# Designing a nanobody against ribosomal protein bS6

The target is small ribosomal subunit protein bS6 from Actinomycetota.

Target sequence: MRNYELVVIFDPTLEEEALEKELSKITSLIEKEKCIVSNVDKWGIRRLAYPIKKQESGYYVVIYFEGNKDIISELDRINKINDKILRHLIVKSDES

Starting nanobody, numbered sequentially along the chain: EVQLVESGGGLVQAGGSLRLSCVASGIRLRKYDMAWYRQPPGNERDWVATIKRDSIKYADSVKGRFTVSRDNAKNTLYLQMNSLEPEDTATYYCWDEFFQIWGQGTLVTVSS

Every structure and outcome here is a computational prediction, with no measurement behind it.

## The CDR1 and CDR3 loops

We begin with leucine in place of Gly26, in the binder's CDR1. The edit is predicted to be neutral. Neither this candidate nor the starting design settles reliably on the target, so there are no contacts to compare. The starting design remains our baseline.

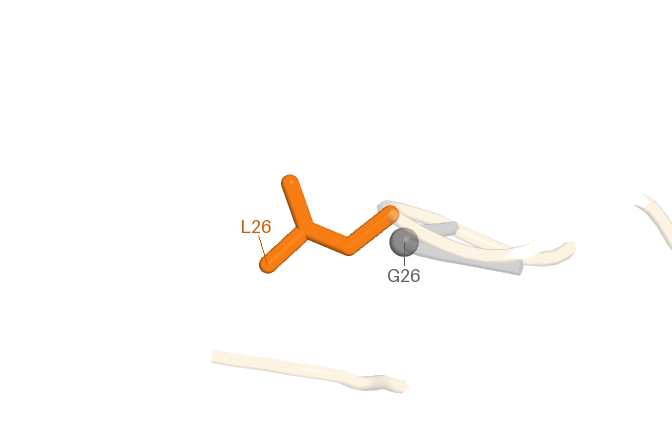
Leucine in place of Gly26, with no target residue near enough to draw; close-ups show old side chains in gray, new ones in orange and target residues in blue. Throughout, dashed lines are the polar contacts of just the one model drawn; a bond that most other predictions lack is treated as absent in the text.

Next come glutamine in place of Arg30 in CDR1 and tyrosine in place of Glu97 in CDR3. Together they are predicted to be deleterious. The binder's placement is still uncertain, so contacts cannot tell us why, and we keep neither edit.

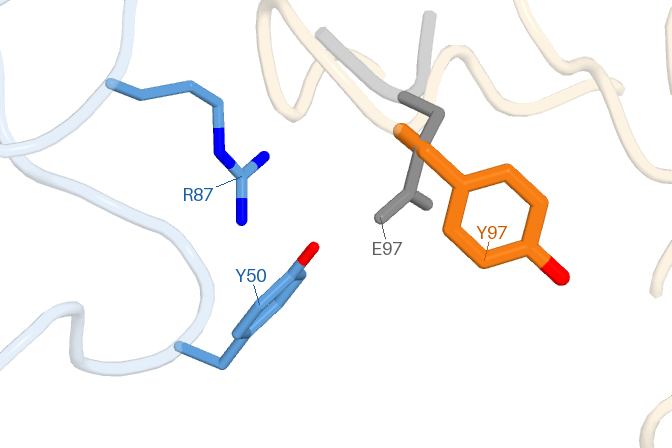
Tyrosine in place of Glu97, with the target's Tyr50 and Arg87.

Now take glutamate in place of Arg30, with leucine in place of Phe99 in CDR3. This pair is predicted to be strongly beneficial. A definite binding arrangement appears: Leu99 rests against the target's Trp43 and Tyr60, and its backbone hydrogen-bonds to Tyr60. Glu30 has no lasting partner on the target. Leucine may suit that aromatic patch, though this candidate cannot divide the credit. Both edits enter the baseline.

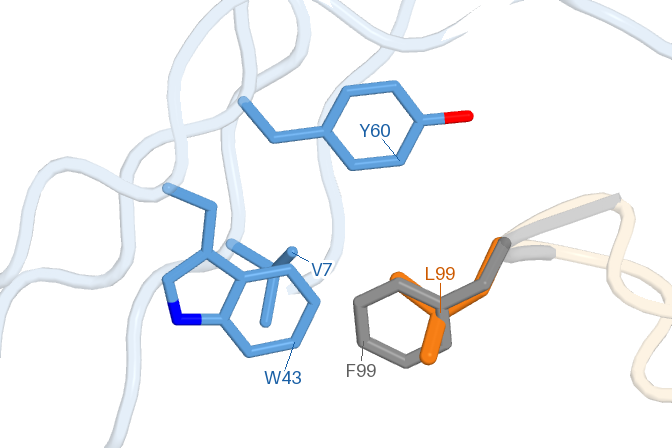
Leucine in place of Phe99, with the target's Val7, Trp43 and Tyr60.

## Around the target's Tyr50 and Glu5

With glutamate in place of Arg53 in CDR2 and histidine in place of Glu97, the prediction is strongly deleterious. Position 53 stays clear of the target with either residue. Histidine keeps the backbone hydrogen bond that Glu97 makes to the target's Arg87, but loses the hydrogen bond to Tyr50. That loss plausibly contributes, and the baseline stands.

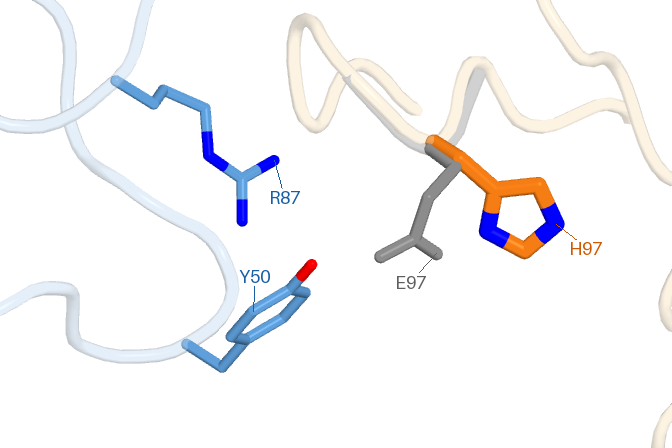
Histidine in place of Glu97, with the target's Tyr50 and Arg87.

Consider proline in place of Arg28 in CDR1, together with threonine in place of Ile56 in CDR2. The combination is predicted to be strongly deleterious. Neither original residue holds the target steadily; Pro28 only grazes the target's Glu5, and Thr56 finds no partner. Meanwhile, the binder's Lys31 loses its salt bridge to Glu5. We cannot tell which edit is responsible, and both are set aside.

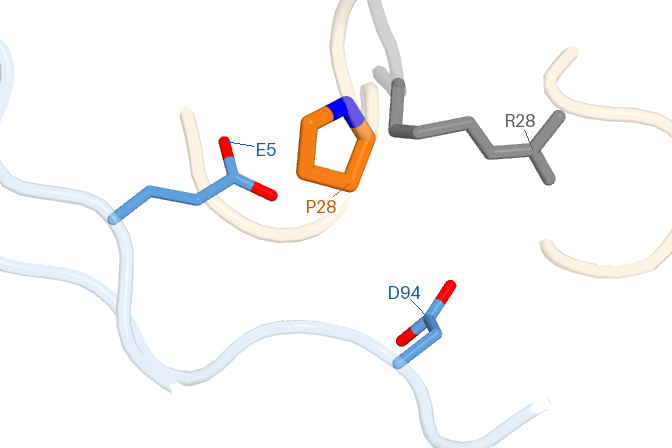
Proline in place of Arg28, with the target's Glu5 and Asp94.

Glutamate in place of Gln100, alone in CDR3, is predicted to be strongly deleterious. Gln100 lies against the target's Leu48 and Tyr50 and hydrogen-bonds to the backbone of Ala49 and Tyr50. With glutamate, the binder has no dependable placement. The shapes are nearly identical, but glutamate brings a charge and cannot donate a hydrogen bond as the amide can, which suggests that this loop needs the amide. Glutamine stays.

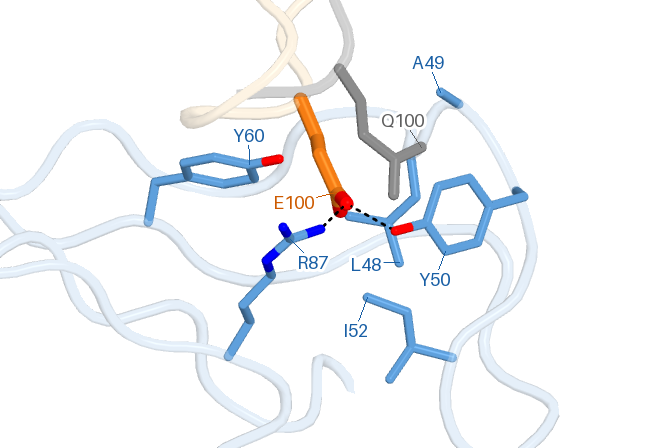
Glutamate in place of Gln100, with target residues including Leu48, Ala49 and Tyr50.

## The CDR2 surface and the CDR1 edge

Aspartate in place of Lys57, in CDR2, is predicted to be beneficial. Neither side chain makes steady contact with the target, so the interface does not explain the gain. We carry Asp57 into the baseline.

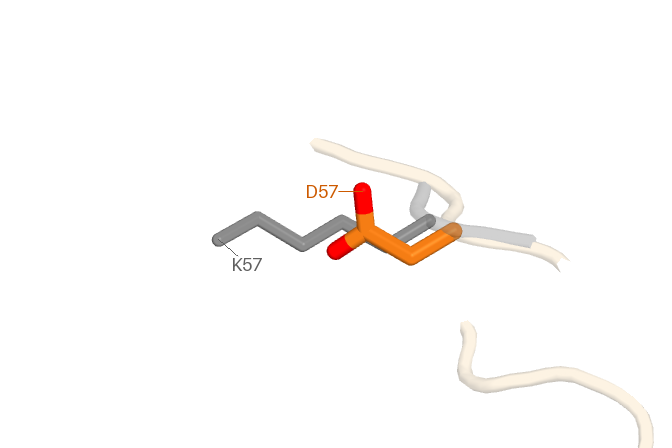
Aspartate in place of Lys57, with no target residue near enough to draw.

Proline in place of Arg28 returns, now with glycine in place of Lys31. The predicted effect is beneficial. Lys31 gives up its salt bridge to the target's Glu5, its hydrogen bond to the Ser93 backbone and its packing in that region, while Gly31 merely brushes Leu89 and Val91. In exchange, Pro28 settles against Glu5 and Val91, the binder's Tyr32 reaches Val91, and Glu97 gains packing against Tyr50.

Removing the long lysine may let CDR1 sit closer. Proline has now appeared in both a gain and a loss, so we cannot credit it alone. Both edits join the baseline.

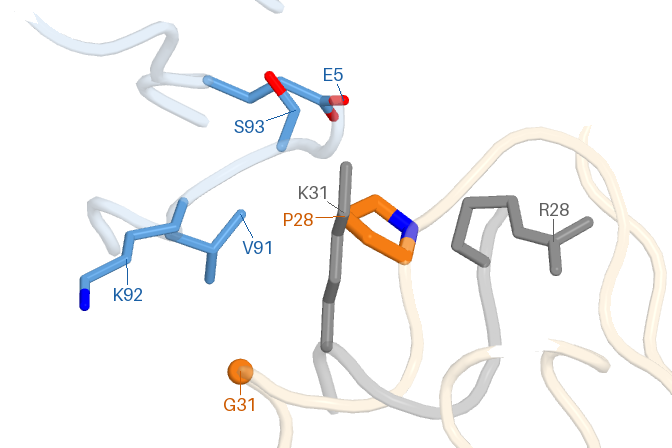
Glycine in place of Lys31 and proline in place of Arg28, with the target's Glu5, Val91, Lys92 and Ser93.

## The Leu48–Tyr50 loop and the Leu89–Val91 strand

In CDR3, we try leucine in place of Trp95 and valine in place of Gln100. The prediction for the pair is strongly deleterious. In the baseline, Trp95 leans on the target's Ala49, while Gln100 fits along Leu48, Ala49 and Tyr50. The candidate has no reliable docking. Both replacements are smaller, and valine cannot make glutamine's side-chain hydrogen bonds, so either could be at fault. Neither is kept.

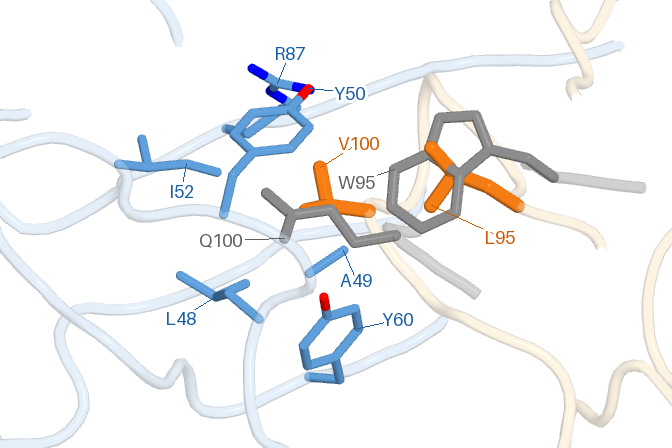
Valine in place of Gln100 and leucine in place of Trp95, with target residues including Leu48, Ala49 and Tyr50.

Back in CDR1, asparagine in place of Pro28 and valine in place of Tyr32 are together predicted to be strongly deleterious. Pro28 and Tyr32 had covered the target's Glu5, Leu89 and Val91; now the arrangement becomes uncertain. Asparagine is more polar and flexible than proline, and valine lacks tyrosine's reach, so the pair may cover this largely hydrophobic patch poorly. The baseline holds.

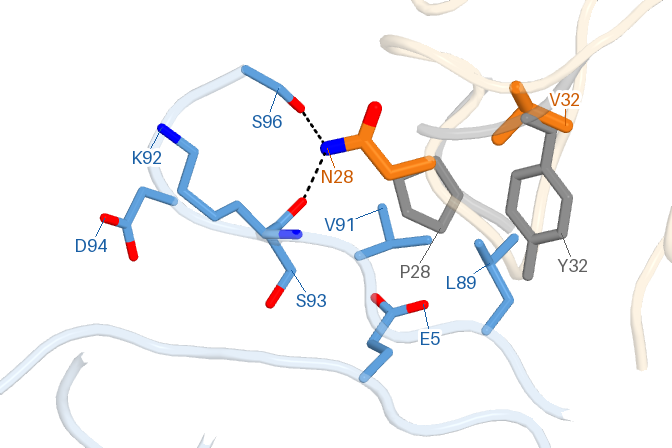
Asparagine in place of Pro28 and valine in place of Tyr32, with target residues including Glu5, Leu89 and Val91.

What about aspartate in place of Gly31, with tyrosine in place of Gln100? This candidate is predicted to be strongly deleterious, and no trustworthy complex emerges. Aspartate adds charge where glycine skimmed the target's Leu89 and Val91. Tyrosine puts a bulky ring where an amide bonded to the target's backbone. Either mismatch could matter, and we discard both edits.

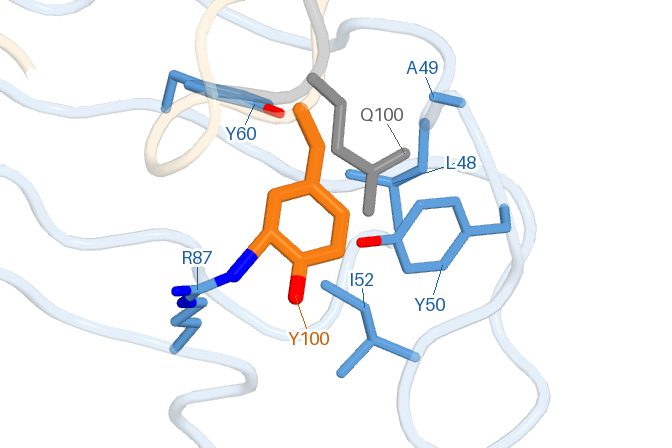
Tyrosine in place of Gln100, with target residues including Leu48, Ala49 and Tyr50.

For histidine in place of Tyr32 and serine in place of Glu97, the predicted outcome is strongly deleterious. The binder's position is again unresolved. Histidine offers the target's Leu89 and Val91 a smaller, more polar ring, and serine is probably too short to reproduce glutamate's contact with Tyr50. We cannot separate the two effects, and the baseline is unchanged.

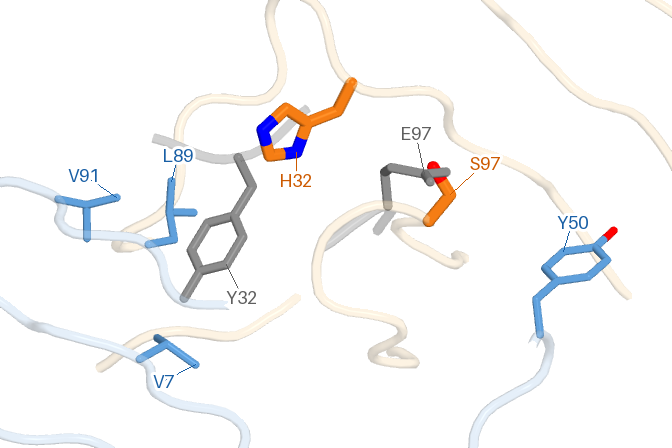
Serine in place of Glu97 and histidine in place of Tyr32, with the target's Val7, Tyr50, Leu89 and Val91.

## CDR3 against the target's strands

Here we exchange aromatics: phenylalanine in place of Trp95 and tryptophan in place of Phe98. The exchange is predicted to be strongly deleterious. Yet Phe95 still meets the target's Ala49, and Trp98, like Phe98, lies against Val7, Ile9, Arg87, His88 and Leu89, with a backbone hydrogen bond to Arg87.

The differences lie elsewhere. The binder's Glu97 loses its packing against Tyr50 and trades its backbone hydrogen bond to Arg87 for one to Tyr50. Pro28 leaves Glu5, and the binder's Ile101 picks up Trp43. The altered ring sizes may disturb the surrounding fit, and we keep the original rings.

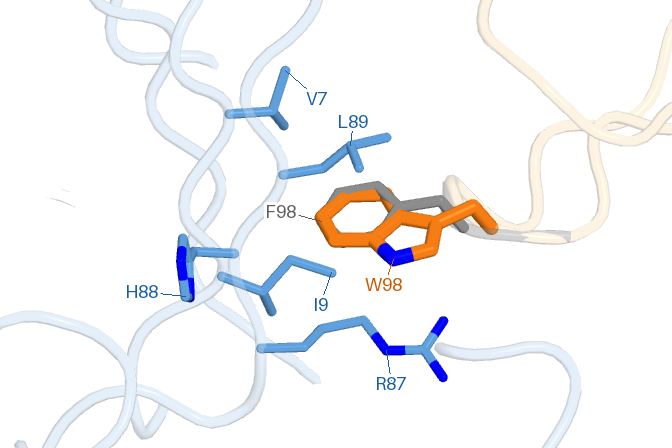
Tryptophan in place of Phe98, with the target's Val7, Ile9, Arg87, His88 and Leu89.

Tyrosine in place of Trp95, paired with asparagine in place of Phe98, is predicted to be strongly deleterious. No dependable complex remains. A small polar side chain would likely cover the target's Val7, Ile9 and Leu89 poorly, although the edit beside Ala49 may contribute too. Neither goes forward.

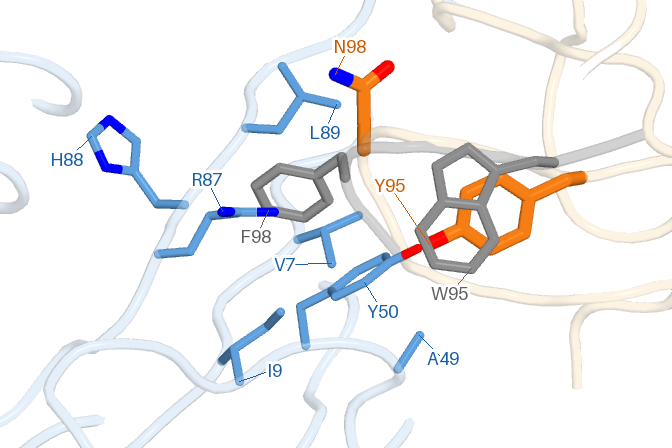
Asparagine in place of Phe98 and tyrosine in place of Trp95, with target residues including Val7, Ile9, Ala49 and Leu89.

Tyrosine in place of Phe98 adds just a hydroxyl, and its predicted effect is strongly deleterious. Tyr98 keeps its contacts with the target's Arg87 and hydrogen-bonds to the His88 backbone, but no longer packs against Val7, Ile9, His88 or Leu89.

The whole binder shifts. Its Val2 reaches the target's Val7 and Val62, Pro28 moves from Glu5 to Leu89, Tyr32 leaves Val91, and Leu99 leaves Trp43. The new hydrogen bond apparently cannot repay the lost hydrophobic fit, so Phe98 stays.

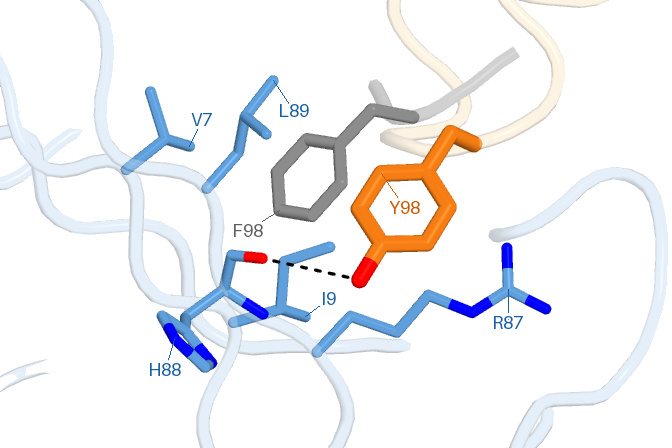
Tyrosine in place of Phe98, with the target's Val7, Ile9, Arg87, His88 and Leu89.

We turn to leucine in place of Phe98 and asparagine in place of Leu99. Jointly, they are predicted to be strongly deleterious, and the docking becomes unreliable. Leucine lacks the flat ring that spanned the target's Val7, Ile9 and Leu89, while asparagine offers Trp43 and Tyr60 little nonpolar surface. Either could account for the result, and the baseline stands.

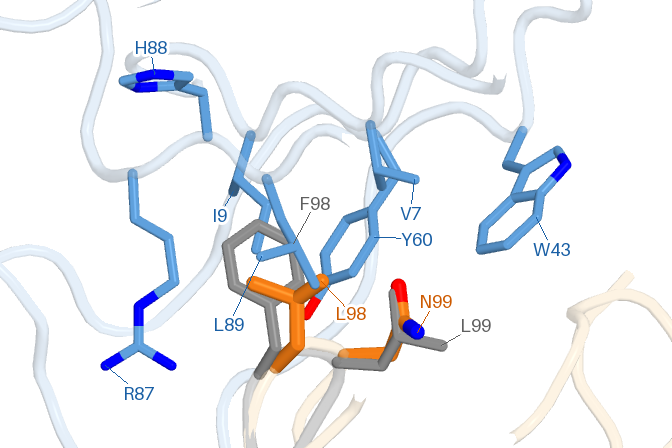
Leucine in place of Phe98 and asparagine in place of Leu99, laid onto the baseline's pose, with target residues including Val7, Ile9, Trp43 and Tyr60.

Phenylalanine in place of Leu99 restores the starting residue, and is predicted to be strongly deleterious. Where leucine sat against the target's Trp43 and Tyr60, phenylalanine leaves the binder without a settled position. This single edit isolates leucine's importance in the baseline; the larger, rigid ring probably does not fit. Leu99 stays.

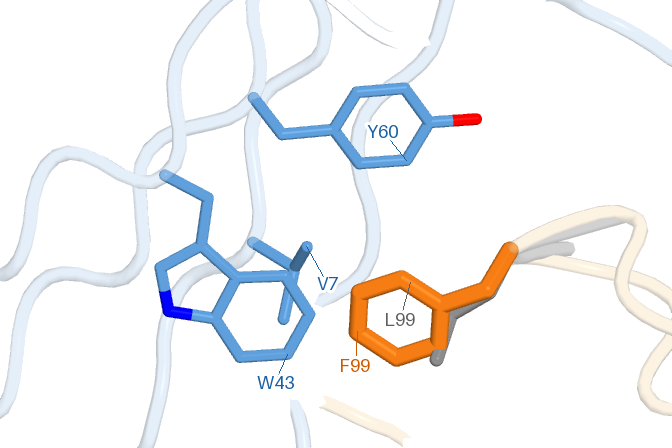
Phenylalanine in place of Leu99, with the target's Val7, Trp43 and Tyr60.

## What bS6 wants from a binder

The best design carries Pro28, Glu30, Gly31, Asp57 and Leu99. It is predicted to be far better than the start, with a confidently modelled interface.

Final sequence: EVQLVESGGGLVQAGGSLRLSCVASGIPLEGYDMAWYRQPPGNERDWVATIKRDSIDYADSVKGRFTVSRDNAKNTLYLQMNSLEPEDTATYYCWDEFLQIWGQGTLVTVSS

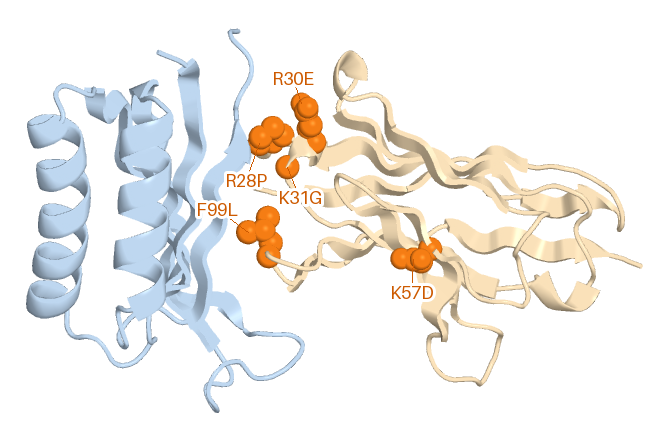
The whole final complex, with the target in pale blue, the binder in pale orange and side chains that differ from the start as orange spheres.

The predictions favor an interface carried by CDR3, and single edits give the clearest evidence at three positions. Binder position 98 wants phenylalanine against the target's Val7, Ile9 and Arg87–Leu89. Position 99 wants leucine's compact hydrophobic side chain against Trp43 and Tyr60. Position 100 wants glutamine's neutral amide beside the backbone of Ala49 and Tyr50.

Paired edits give less direct support for the binder's Trp95 against the target's Ala49, Glu97 at Tyr50 and Arg87, and Pro28 and Tyr32 over the Val91 region, with glycine at 31. The binder's framework Val2 also touches Trp43 but is never varied. Asp57 is favored for reasons the contacts do not reveal.

Above all, the predictions argue against a hydroxyl on the ring at 98, phenylalanine at 99 and a negative charge at 100. On this surface, even a close chemical relative can spoil the modelled fit.